# Mutations in an antibody Fv modelled against a DUF2949 domain protein

The target was a DUF2949 domain-containing protein from Cyanophyceae: MSPSEQNQKLVRFLQQELNIPAESIALVQRHPELPYSSFPMLLWRYGLITIGQLERIFDWLDHSLCHSANQL

The starting Fv (chains H: and L:, each numbered sequentially; target residues carry no prefix): VH: EVQLVESGGGLVQPGGSLRLSCAASGFTFSNYAMSWVRQAPGKGPEWVANIDNENGETHYVDSVKGRFTISRDNAKNSLYLQMNSLRAEDTAVYYCARDDKLRGYFDYWGQGTLVTVSS VL: DIQMTQSPSSLSASVGDRVTVTCRASEFIFGFLNWYQQKPGKAPKVLIYAAQLLYSGVPSRFSGSGSGTDFTLTISSLQPEDFATYYCQQQYGLPITFGQGTKLEIK

Predicted structure:
Amino acid sequence: MSPSEQNQKLVRFLQQELNIPAESIALVQRHPELPYSSFPMLLWRYGLITIGQLERIFDWLDHSLCHSANQL
Amino acid sequence: EVQLVESGGGLVQPGGSLRLSCAASGFTFSNYAMSWVRQAPGKGPEWVANIDNENGETHYVDSVKGRFTISRDNAKNSLYLQMNSLRAEDTAVYYCARDDKLRGYFDYWGQGTLVTVSS
Amino acid sequence: DIQMTQSPSSLSASVGDRVTVTCRASEFIFGFLNWYQQKPGKAPKVLIYAAQLLYSGVPSRFSGSGSGTDFTLTISSLQPEDFATYYCQQQYGLPITFGQGTKLEIK
């Protein structure tokens, strides 16, 4: 899965599971100031998510990147 | 398992050149940004350079700009550091590190390769 | 550049002790602060990220706190394998910078 596809799935998770407003997501998506900073970390920086939500996002990313036959 | 293995270090005179290599395995190399981090004897780590996985964008610490070039070959799962115009202060163990851009840390490091710049 | 200053430079402690190490950033870095452990002859290993979150597999006796410029790593009950050098590292701005380290030694 490409980084762009991962980012799209992340945005869906943010909207659907965490109920983050699309306007808040769009604001962070267009913020080029910190090119080394990730989207979840920027959401946290701006106070749009809690530290617990940040951890939940990272747990979700680990789970969705770890699809394997061994999970059956 | 994730493995990063550096090579190409050695003894070189000031003004000389070296090319470091890092062979990656156990993960999809093209999905990760990569960094070189060096550590001089008795000192803390110093980040040297990185290269992005998506757009190939590179960044360098000021002390190496114009002298060092980071590059990658995703087909070979390899990261490189071309070091030119070496100086005594470049003496260090050089680590290849996987950059987790999502979380902002270096989660896997190689064992390092020693570069010694001495007359 | 963002300078990271660690305190103390070295620390002697016994197994079972509670140990606290501090890190100060020269600029406001929010929570963009990581902690690493390094044993002699080995590469650093990440312990804490986002100032407070444990890296996978890190024992719960390790914890991180702080935001802005002042950060703390705490080991609640020191174990023999915890004697190492600890580094903080900011990833808020380029260049990425590390602290000079705190060496934790057995007393």
């Amino acid at each position: 899965m490409s980084p762009s596809e991962q980012n799209q799935k992340l945005v869906r998770f943010l909207q659907q599971e965490l109920n983050i407003p699309a306007e808040s997501i769009a604001l962070v998506q267009r913020h080029p100031e910190l090119p080394y900073s990730s989207f979840p970390m920027l959401l946290w920086r701006y106070g749009l998510i809690t530290i617990g939500q940040l951890e939940r996002i990272f747990d979700w990313l680990d789970h969705s990147l770890c699809h394997s036959a061994n999970q059956l | 398992e994730v493995q990063l293995v550096e090579s190409g270090g050695g003894l070189v005179q000031p003004g000389g050149s070296l090319r470091l290599s890092c062979a990656a395995s156990g993960f999809t190399f093209s999905n990760y940004a990569m960094s070189w981090v060096r550590q001089a004897p008795g000192k803390g780590p110093e980040w040297v350079a990185n290269i992005d996985n998506e757009n190939g964008e590179t960044h360098y610490v000021d002390s190496v700009k114009g002298r060092f070039t980071i590059s990658r070959d995703n087909a070979k799962n390899s990261l490189y550091l071309q070091m030119n115009s070496l100086r005594a202060e470049d003496t260090a163990v050089y680590y290849c590190a996987r950059d987790d851009k999502l979380r902002g840390y270096f989660d896997y490091w190689g064992q390092g390769t020693l570069v010694t710049v001495s007359s | 550049d963002i300078q990271m200053t660690q305190s103390p430079s070295s620390l002697s402690a016994s197994v079972g002790d509670r140990v606290t190490v501090t890190c100060r950033a020269s600029e406001f870095i929010f929570g963009f602060l990581n902690w690493y452990q390094q044993k002699p002859g080995k590469a650093p290993k990440v312990l804490i990220y986002a100032a407070q979150l444990l890296y996978s597999g890190v024992p719960s006796r390790f914890s991180g706190s702080g935001s802005g410029t002042d950060f703390t790593l705490t080991i609640s009950s020191l174990q023999p394998e915890d004697f190492a050098t600890y580094y903080c590292q900011q990833q808020y701005g380029l260049p990425i910078t590390f602290g000079q380290g705190t060496k934790l030694e057995i007393k």

All complexes were modelled, and the binding outcomes drawn from them are predictions rather than measurements.

1. H:p.Arg103Met + L:p.Gly93Arg was assessed, and the variant was predicted to underperform the incumbent, here the starting design. H:Arg103, in CDR-H3, had formed a salt bridge with Asp62, lain against Phe58 and hydrogen-bonded to its backbone. L:Gly93, in CDR-L3, had made no stable contact. The variant could not be placed reliably on the target. Methionine cannot replace arginine's charge, which seemed a likely cause, although the new light-chain arginine may also have contributed.

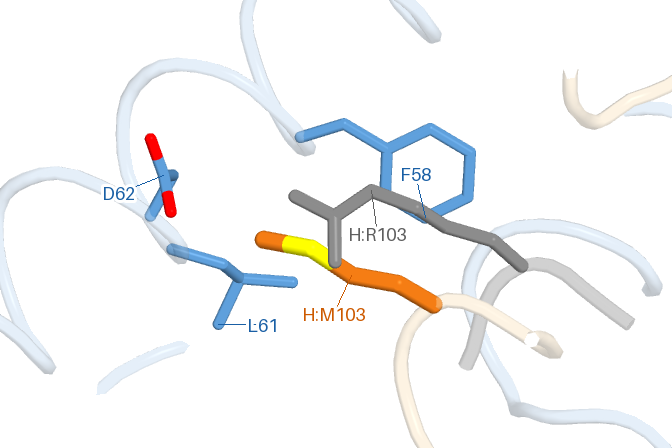
H:p.Arg103Met near Phe58, Leu61 and Asp62, with the old side chain in gray, the new one in orange and target residues in blue. Only one of the repeated predictions is pictured each time, with dashes for its possible hydrogen bonds; some don't hold up in repeat predictions, and the text doesn't count them.

2. The short version for H:p.Arg103Leu: likely much worse binding. Again no trustworthy pose emerged, and this time only one residue had changed. Leucine could in principle cover part of Phe58, but it offers nothing to the Asp62 carboxylate. The inference was that this site needed arginine's pairing of a long aliphatic stem with a charged, hydrogen-bonding tip.

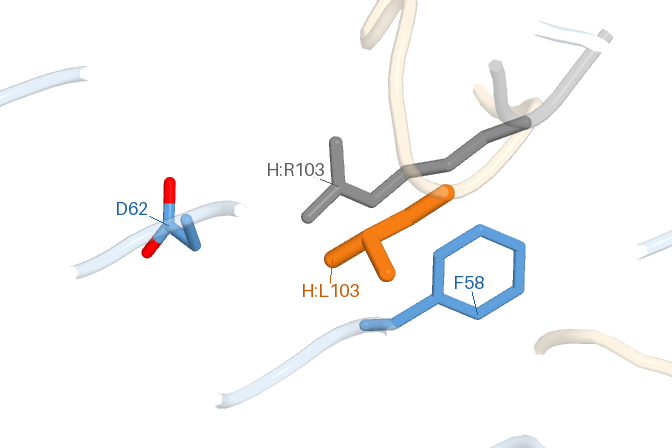
H:p.Arg103Leu with the target's Phe58 and Asp62.

3. For H:p.Leu102Ala, the predicted binding was unchanged relative to the incumbent, which stayed. This CDR-H3 leucine had rested against Leu61 and hydrogen-bonded to Ser38 through its own backbone. Alanine gave up the Leu61 contact and the pose shifted, but the hydrogen bond survived. The main chain therefore appeared to matter more here than the side chain.

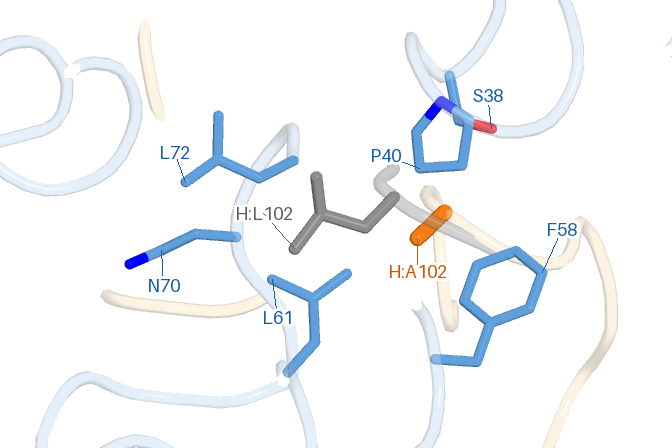
H:p.Leu102Ala amid Ser38, Pro40, Phe58, Leu61 and Asn70 of the target.

4. On assessment, L:p.Gln91Trp was predicted to outperform the incumbent, and it took its place. The CDR-L3 glutamine had no lasting contact with the target, whereas tryptophan reached both Ser38, in a loop, and Met41, in the adjoining helix. A broad indole ring suits the flexible, polarizable side chain of methionine, and it probably filled space that glutamine had left open. Elsewhere, H:Asn50 gained a hydrogen bond to Tyr36.

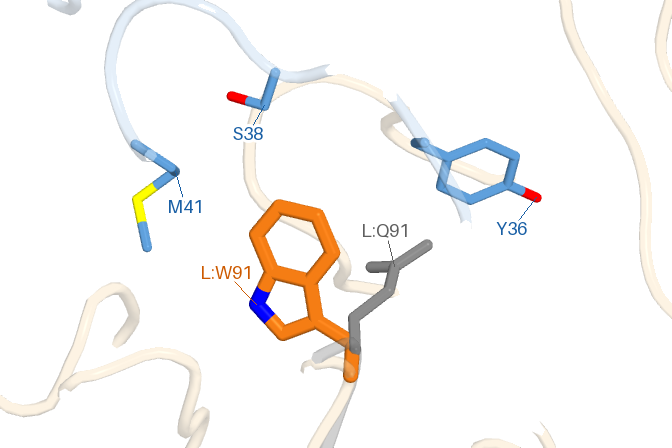
L:p.Gln91Trp with the target's Tyr36, Ser38 and Met41.

5. In short, H:p.Asp100Asn likely made no difference to binding, and it was not kept. The CDR-H3 aspartate had not engaged the target steadily, and asparagine only grazed Asn70 and Gln71. Hydrogen bonds appeared from H:Tyr32 to the His67 backbone and from H:Arg103 to the Phe58 backbone, the latter having lapsed in the incumbent. These brought no net benefit, and the charge at H:100 seemed dispensable.

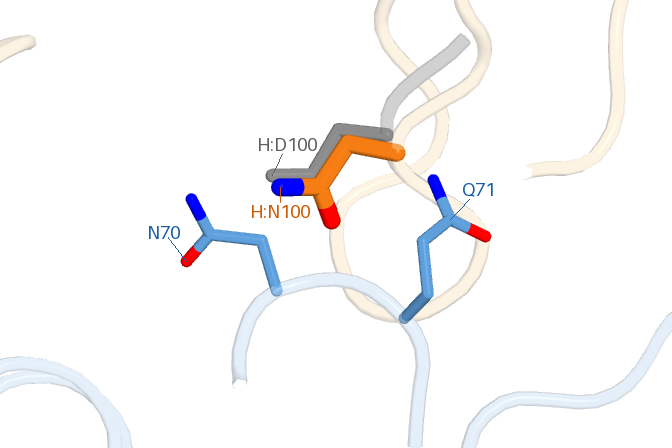
H:p.Asp100Asn beside the target's Asn70 and Gln71.

6. With H:p.Asp99Arg + H:p.Arg103Tyr, the prediction was for binding far weaker than the incumbent's. H:Asp99 had been hydrogen-bonded to Tyr36, while H:Arg103 had held Phe58 and Asp62. The pair reversed one CDR-H3 charge and removed another, and the model settled on no convincing complex. Tyrosine cannot form the salt bridge, so the result fitted the earlier losses at H:103, though the two mutations could not be judged separately.

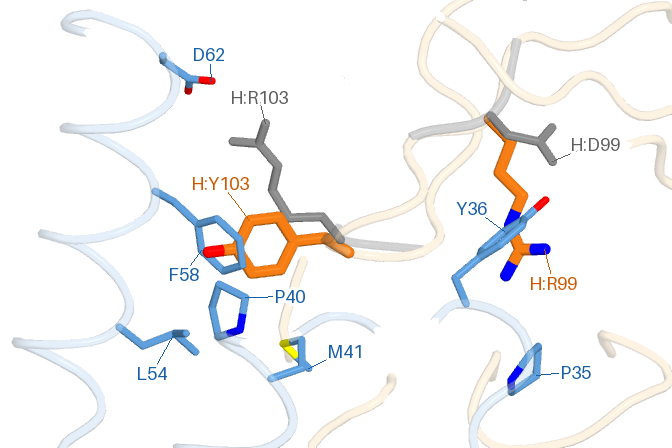
H:p.Asp99Arg + H:p.Arg103Tyr laid onto the earlier design's pose, with target residues including Tyr36, Phe58 and Asp62.

7. H:p.Asn31Tyr + L:p.Ile96Tyr was assessed and predicted to outperform the incumbent, so both mutations were carried forward. In CDR-H1, H:Asn31 had only skimmed His67, Asn70 and Gln71; the larger tyrosine settled against His67, ring beside ring. L:96, in CDR-L3, had no steady target contact as either residue, and the H:Asn50 bond to Tyr36 was lost. The His67 contact was the visible gain, but L:Tyr96 might have helped by supporting neighbouring loops, so neither mutation could take the credit alone.

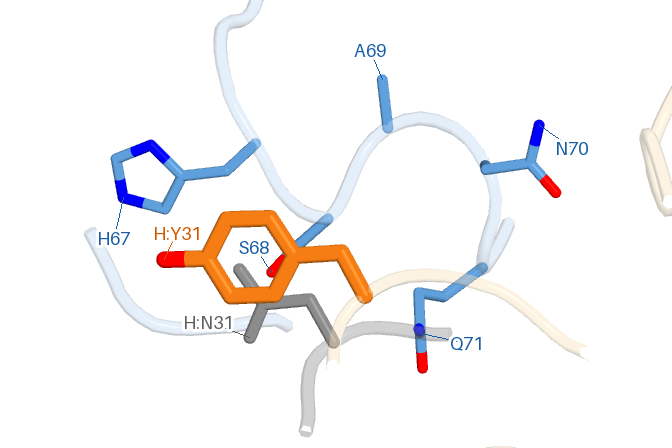
H:p.Asn31Tyr alongside the target segment from His67 to Gln71.

8. The verdict on L:p.Tyr49Val + L:p.Ala50Val: likely much worse binding. The framework residue L:Tyr49 had lain against Phe58, and valine there lost touch with the target. In CDR-L2, L:Ala50 had fitted against Met41 and Trp44; valine kept Met41 but exchanged Trp44 for Phe58. L:Leu53 also moved from Leu54 to Phe58, H:Leu102 regained Leu61, and H:His59 hydrogen-bonded to Tyr36. These new contacts evidently did not compensate. Losing an aromatic ring, crowding the alanine's site, or both could have spoiled the fit.

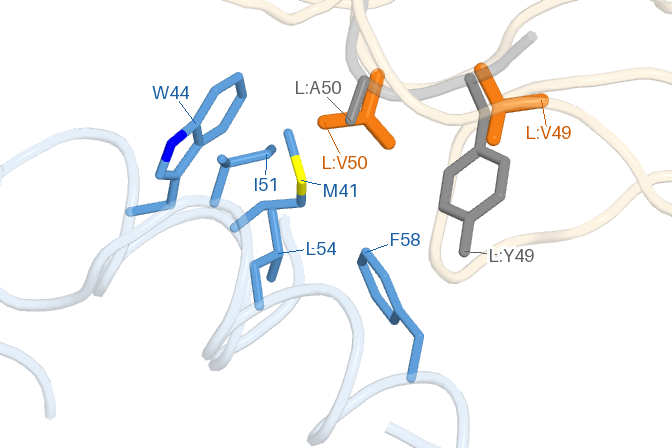
L:p.Tyr49Val + L:p.Ala50Val facing Met41, Trp44, Ile51, Leu54 and Phe58 of the target.

9. For H:p.Asp52Phe, modelled binding came out level with the incumbent, which was retained. The CDR-H2 aspartate had sat against Tyr36. Phenylalanine did not take up that contact and merely brushed Pro35. Such a large chemical change with so little effect suggested a peripheral position, where an aromatic ring found little surface to bury.

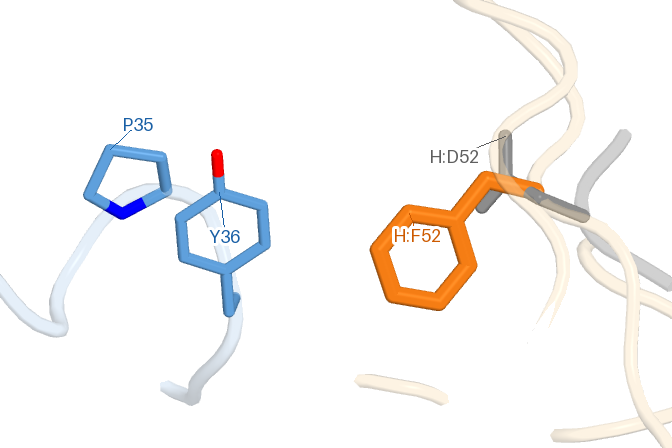
H:p.Asp52Phe near the target's Pro35 and Tyr36.

10. When L:p.Tyr92Pro was assessed, it was predicted to perform like the incumbent and was not adopted. The CDR-L3 tyrosine had both packed against Arg45 and hydrogen-bonded to it, and proline did neither. The contacts did not explain why this cost nothing, but the interaction evidently mattered less than its appearance suggested.

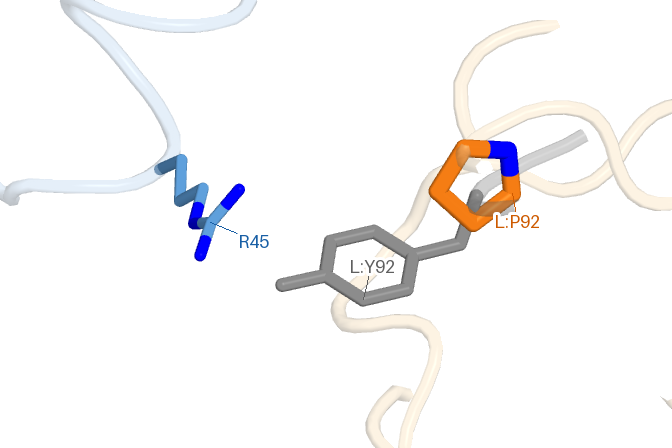
L:p.Tyr92Pro opposite the target's Arg45.

11. The short version for the reversion L:p.Trp91Gln: likely far worse binding. The contacts with Ser38 and Met41 disappeared, and recovery of the H:Arg103 hydrogen bond to the Phe58 backbone did not offset them. Together with variant 4, this tested the position in both directions and in different backgrounds. Both results pointed to the tryptophan's packing as a mainstay of the interface.

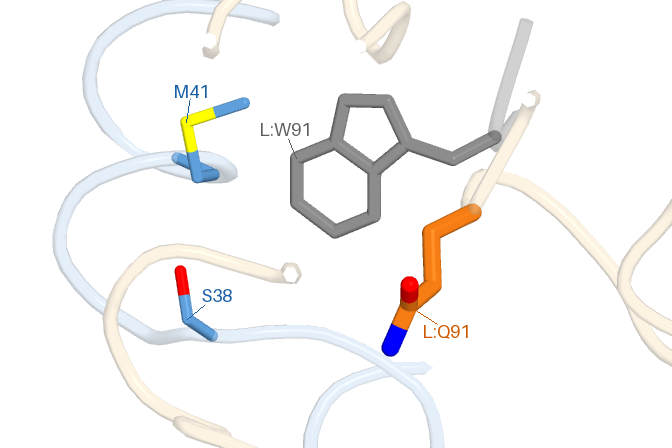
L:p.Trp91Gln with the target's Ser38 and Met41.

12. The call for L:p.Leu53Phe was no predicted change in binding, and leucine stayed. This CDR-L2 residue had lain across Ile51, Leu54 and Glu55; phenylalanine kept these and added Phe58. The pose shifted, however, bringing H:Tyr31 against Met1, Ser2 and Pro3 while parting L:Phe32 from Arg45 and L:Ala50 from Trp44. The patch seemed to accept either hydrophobic residue, with gains and losses roughly cancelling.

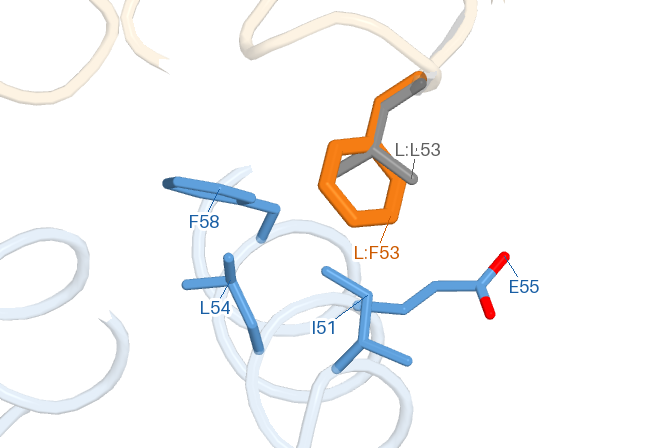
L:p.Leu53Phe with Ile51, Leu54, Glu55 and Phe58 of the target, the old binder laid onto the new pose.

13. H:p.Asp100Gly + H:p.Arg103Lys was assessed and predicted to underperform the incumbent by a wide margin. H:Asp100 had only a glancing contact with Asn70, whereas H:Arg103 had engaged Phe58 and Asp62. The variant's placement was too uncertain to read new contacts from it. Lysine keeps the positive charge but lacks the flat guanidinium group, so charge alone may not have sufficed. Glycine could equally have loosened CDR-H3, a possibility the earlier asparagine had not tested.

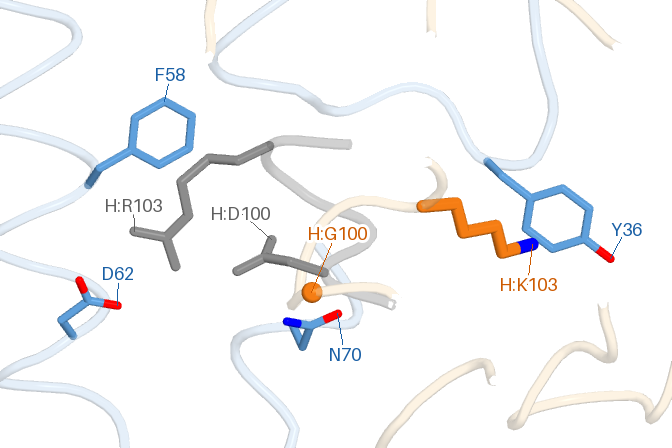
H:p.Asp100Gly + H:p.Arg103Lys superposed on the earlier design's pose, with the target's Tyr36, Phe58, Asp62 and Asn70.

14. In brief, H:p.Glu57Leu + L:p.Ala50Phe likely bound much worse. H:Glu57, in CDR-H2, had leaned against Tyr36 and hydrogen-bonded to it, a bond that a leucine side chain cannot make. Phenylalanine at L:50 put a ring where only a methyl group had met Met41 and Trp44. No dependable pose was found. Crowding at L:50 would fit variant 8 as well, but in both cases a second mutation clouded the attribution.

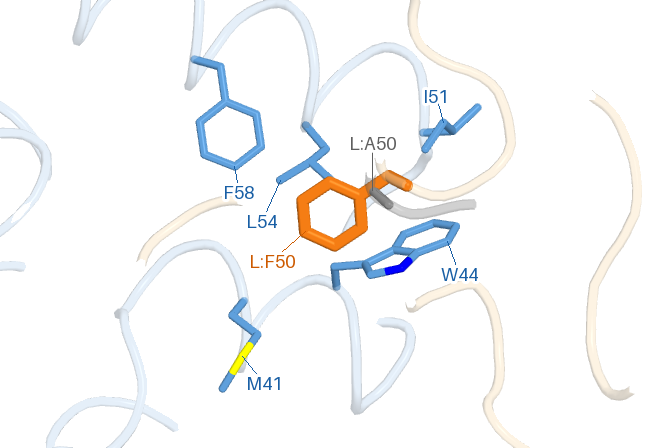
L:p.Ala50Phe among the target's Met41, Trp44, Ile51, Leu54 and Phe58.

15. For L:p.Phe32Tyr, predicted binding improved on the incumbent, and the mutation was kept. The CDR-L1 ring lay against Met41 and Arg45 both before and after, so the contacts did not account for the gain. Tyrosine preserves the aromatic face, and its hydroxyl may have better suited the polar surroundings of Arg45, although no new hydrogen bond was seen.

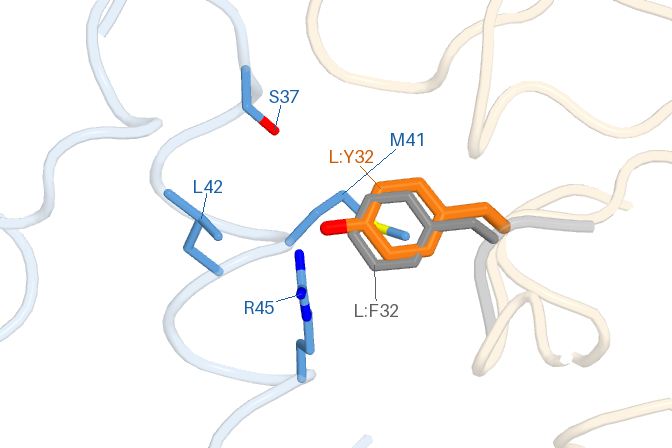
L:p.Phe32Tyr with the target's Ser37, Met41, Leu42 and Arg45.

The best design overall was variant 15, carrying H:p.Asn31Tyr + L:p.Phe32Tyr + L:p.Gln91Trp + L:p.Ile96Tyr. It was predicted to bind far better than the starting Fv, with moderate confidence in the modelled interface.

Its sequence was: VH: EVQLVESGGGLVQPGGSLRLSCAASGFTFSYYAMSWVRQAPGKGPEWVANIDNENGETHYVDSVKGRFTISRDNAKNSLYLQMNSLRAEDTAVYYCARDDKLRGYFDYWGQGTLVTVSS VL: DIQMTQSPSSLSASVGDRVTVTCRASEFIFGYLNWYQQKPGKAPKVLIYAAQLLYSGVPSRFSGSGSGTDFTLTISSLQPEDFATYYCQQWYGLPYTFGQGTKLEIK

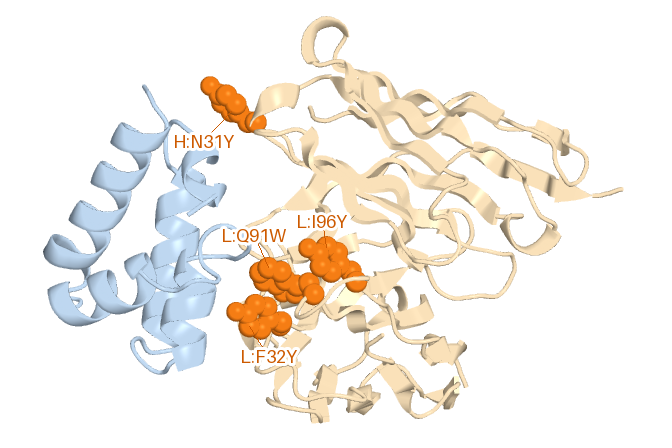
The final complex, with the target in pale blue, the binder in pale orange and side chains that differ from the start as orange spheres.

The predictions favored a binder that covered the target's largely hydrophobic helical surface and met its Asp62 with an arginine. H:Arg103 supplied that salt bridge and shared Phe58 with L:Tyr49. Around Met41, the models preferred tryptophan at L:91, which also reached Ser38, and tyrosine at L:32, which also reached Arg45. A small residue at L:50 appeared to suit Met41 and Trp44, while leucine or phenylalanine at L:53 served the patch at Ile51, Leu54 and Glu55.

At the margins, L:Phe30 and L:Tyr92 met Arg45, L:Gln52 met Ile51, and H:Leu102 touched Asn70 and kept its backbone bond to Ser38. H:52, H:102 and L:92 each tolerated a very different side chain. The tyrosines at H:31 and L:96 were favored only as a pair, and neither was among the final model's main contacts.

The clearest things to avoid, by these predictions, were replacing H:Arg103 and giving up L:Trp91. Enlarging L:Ala50 or shrinking L:Tyr49 also looked risky, although that evidence came only from combined mutations.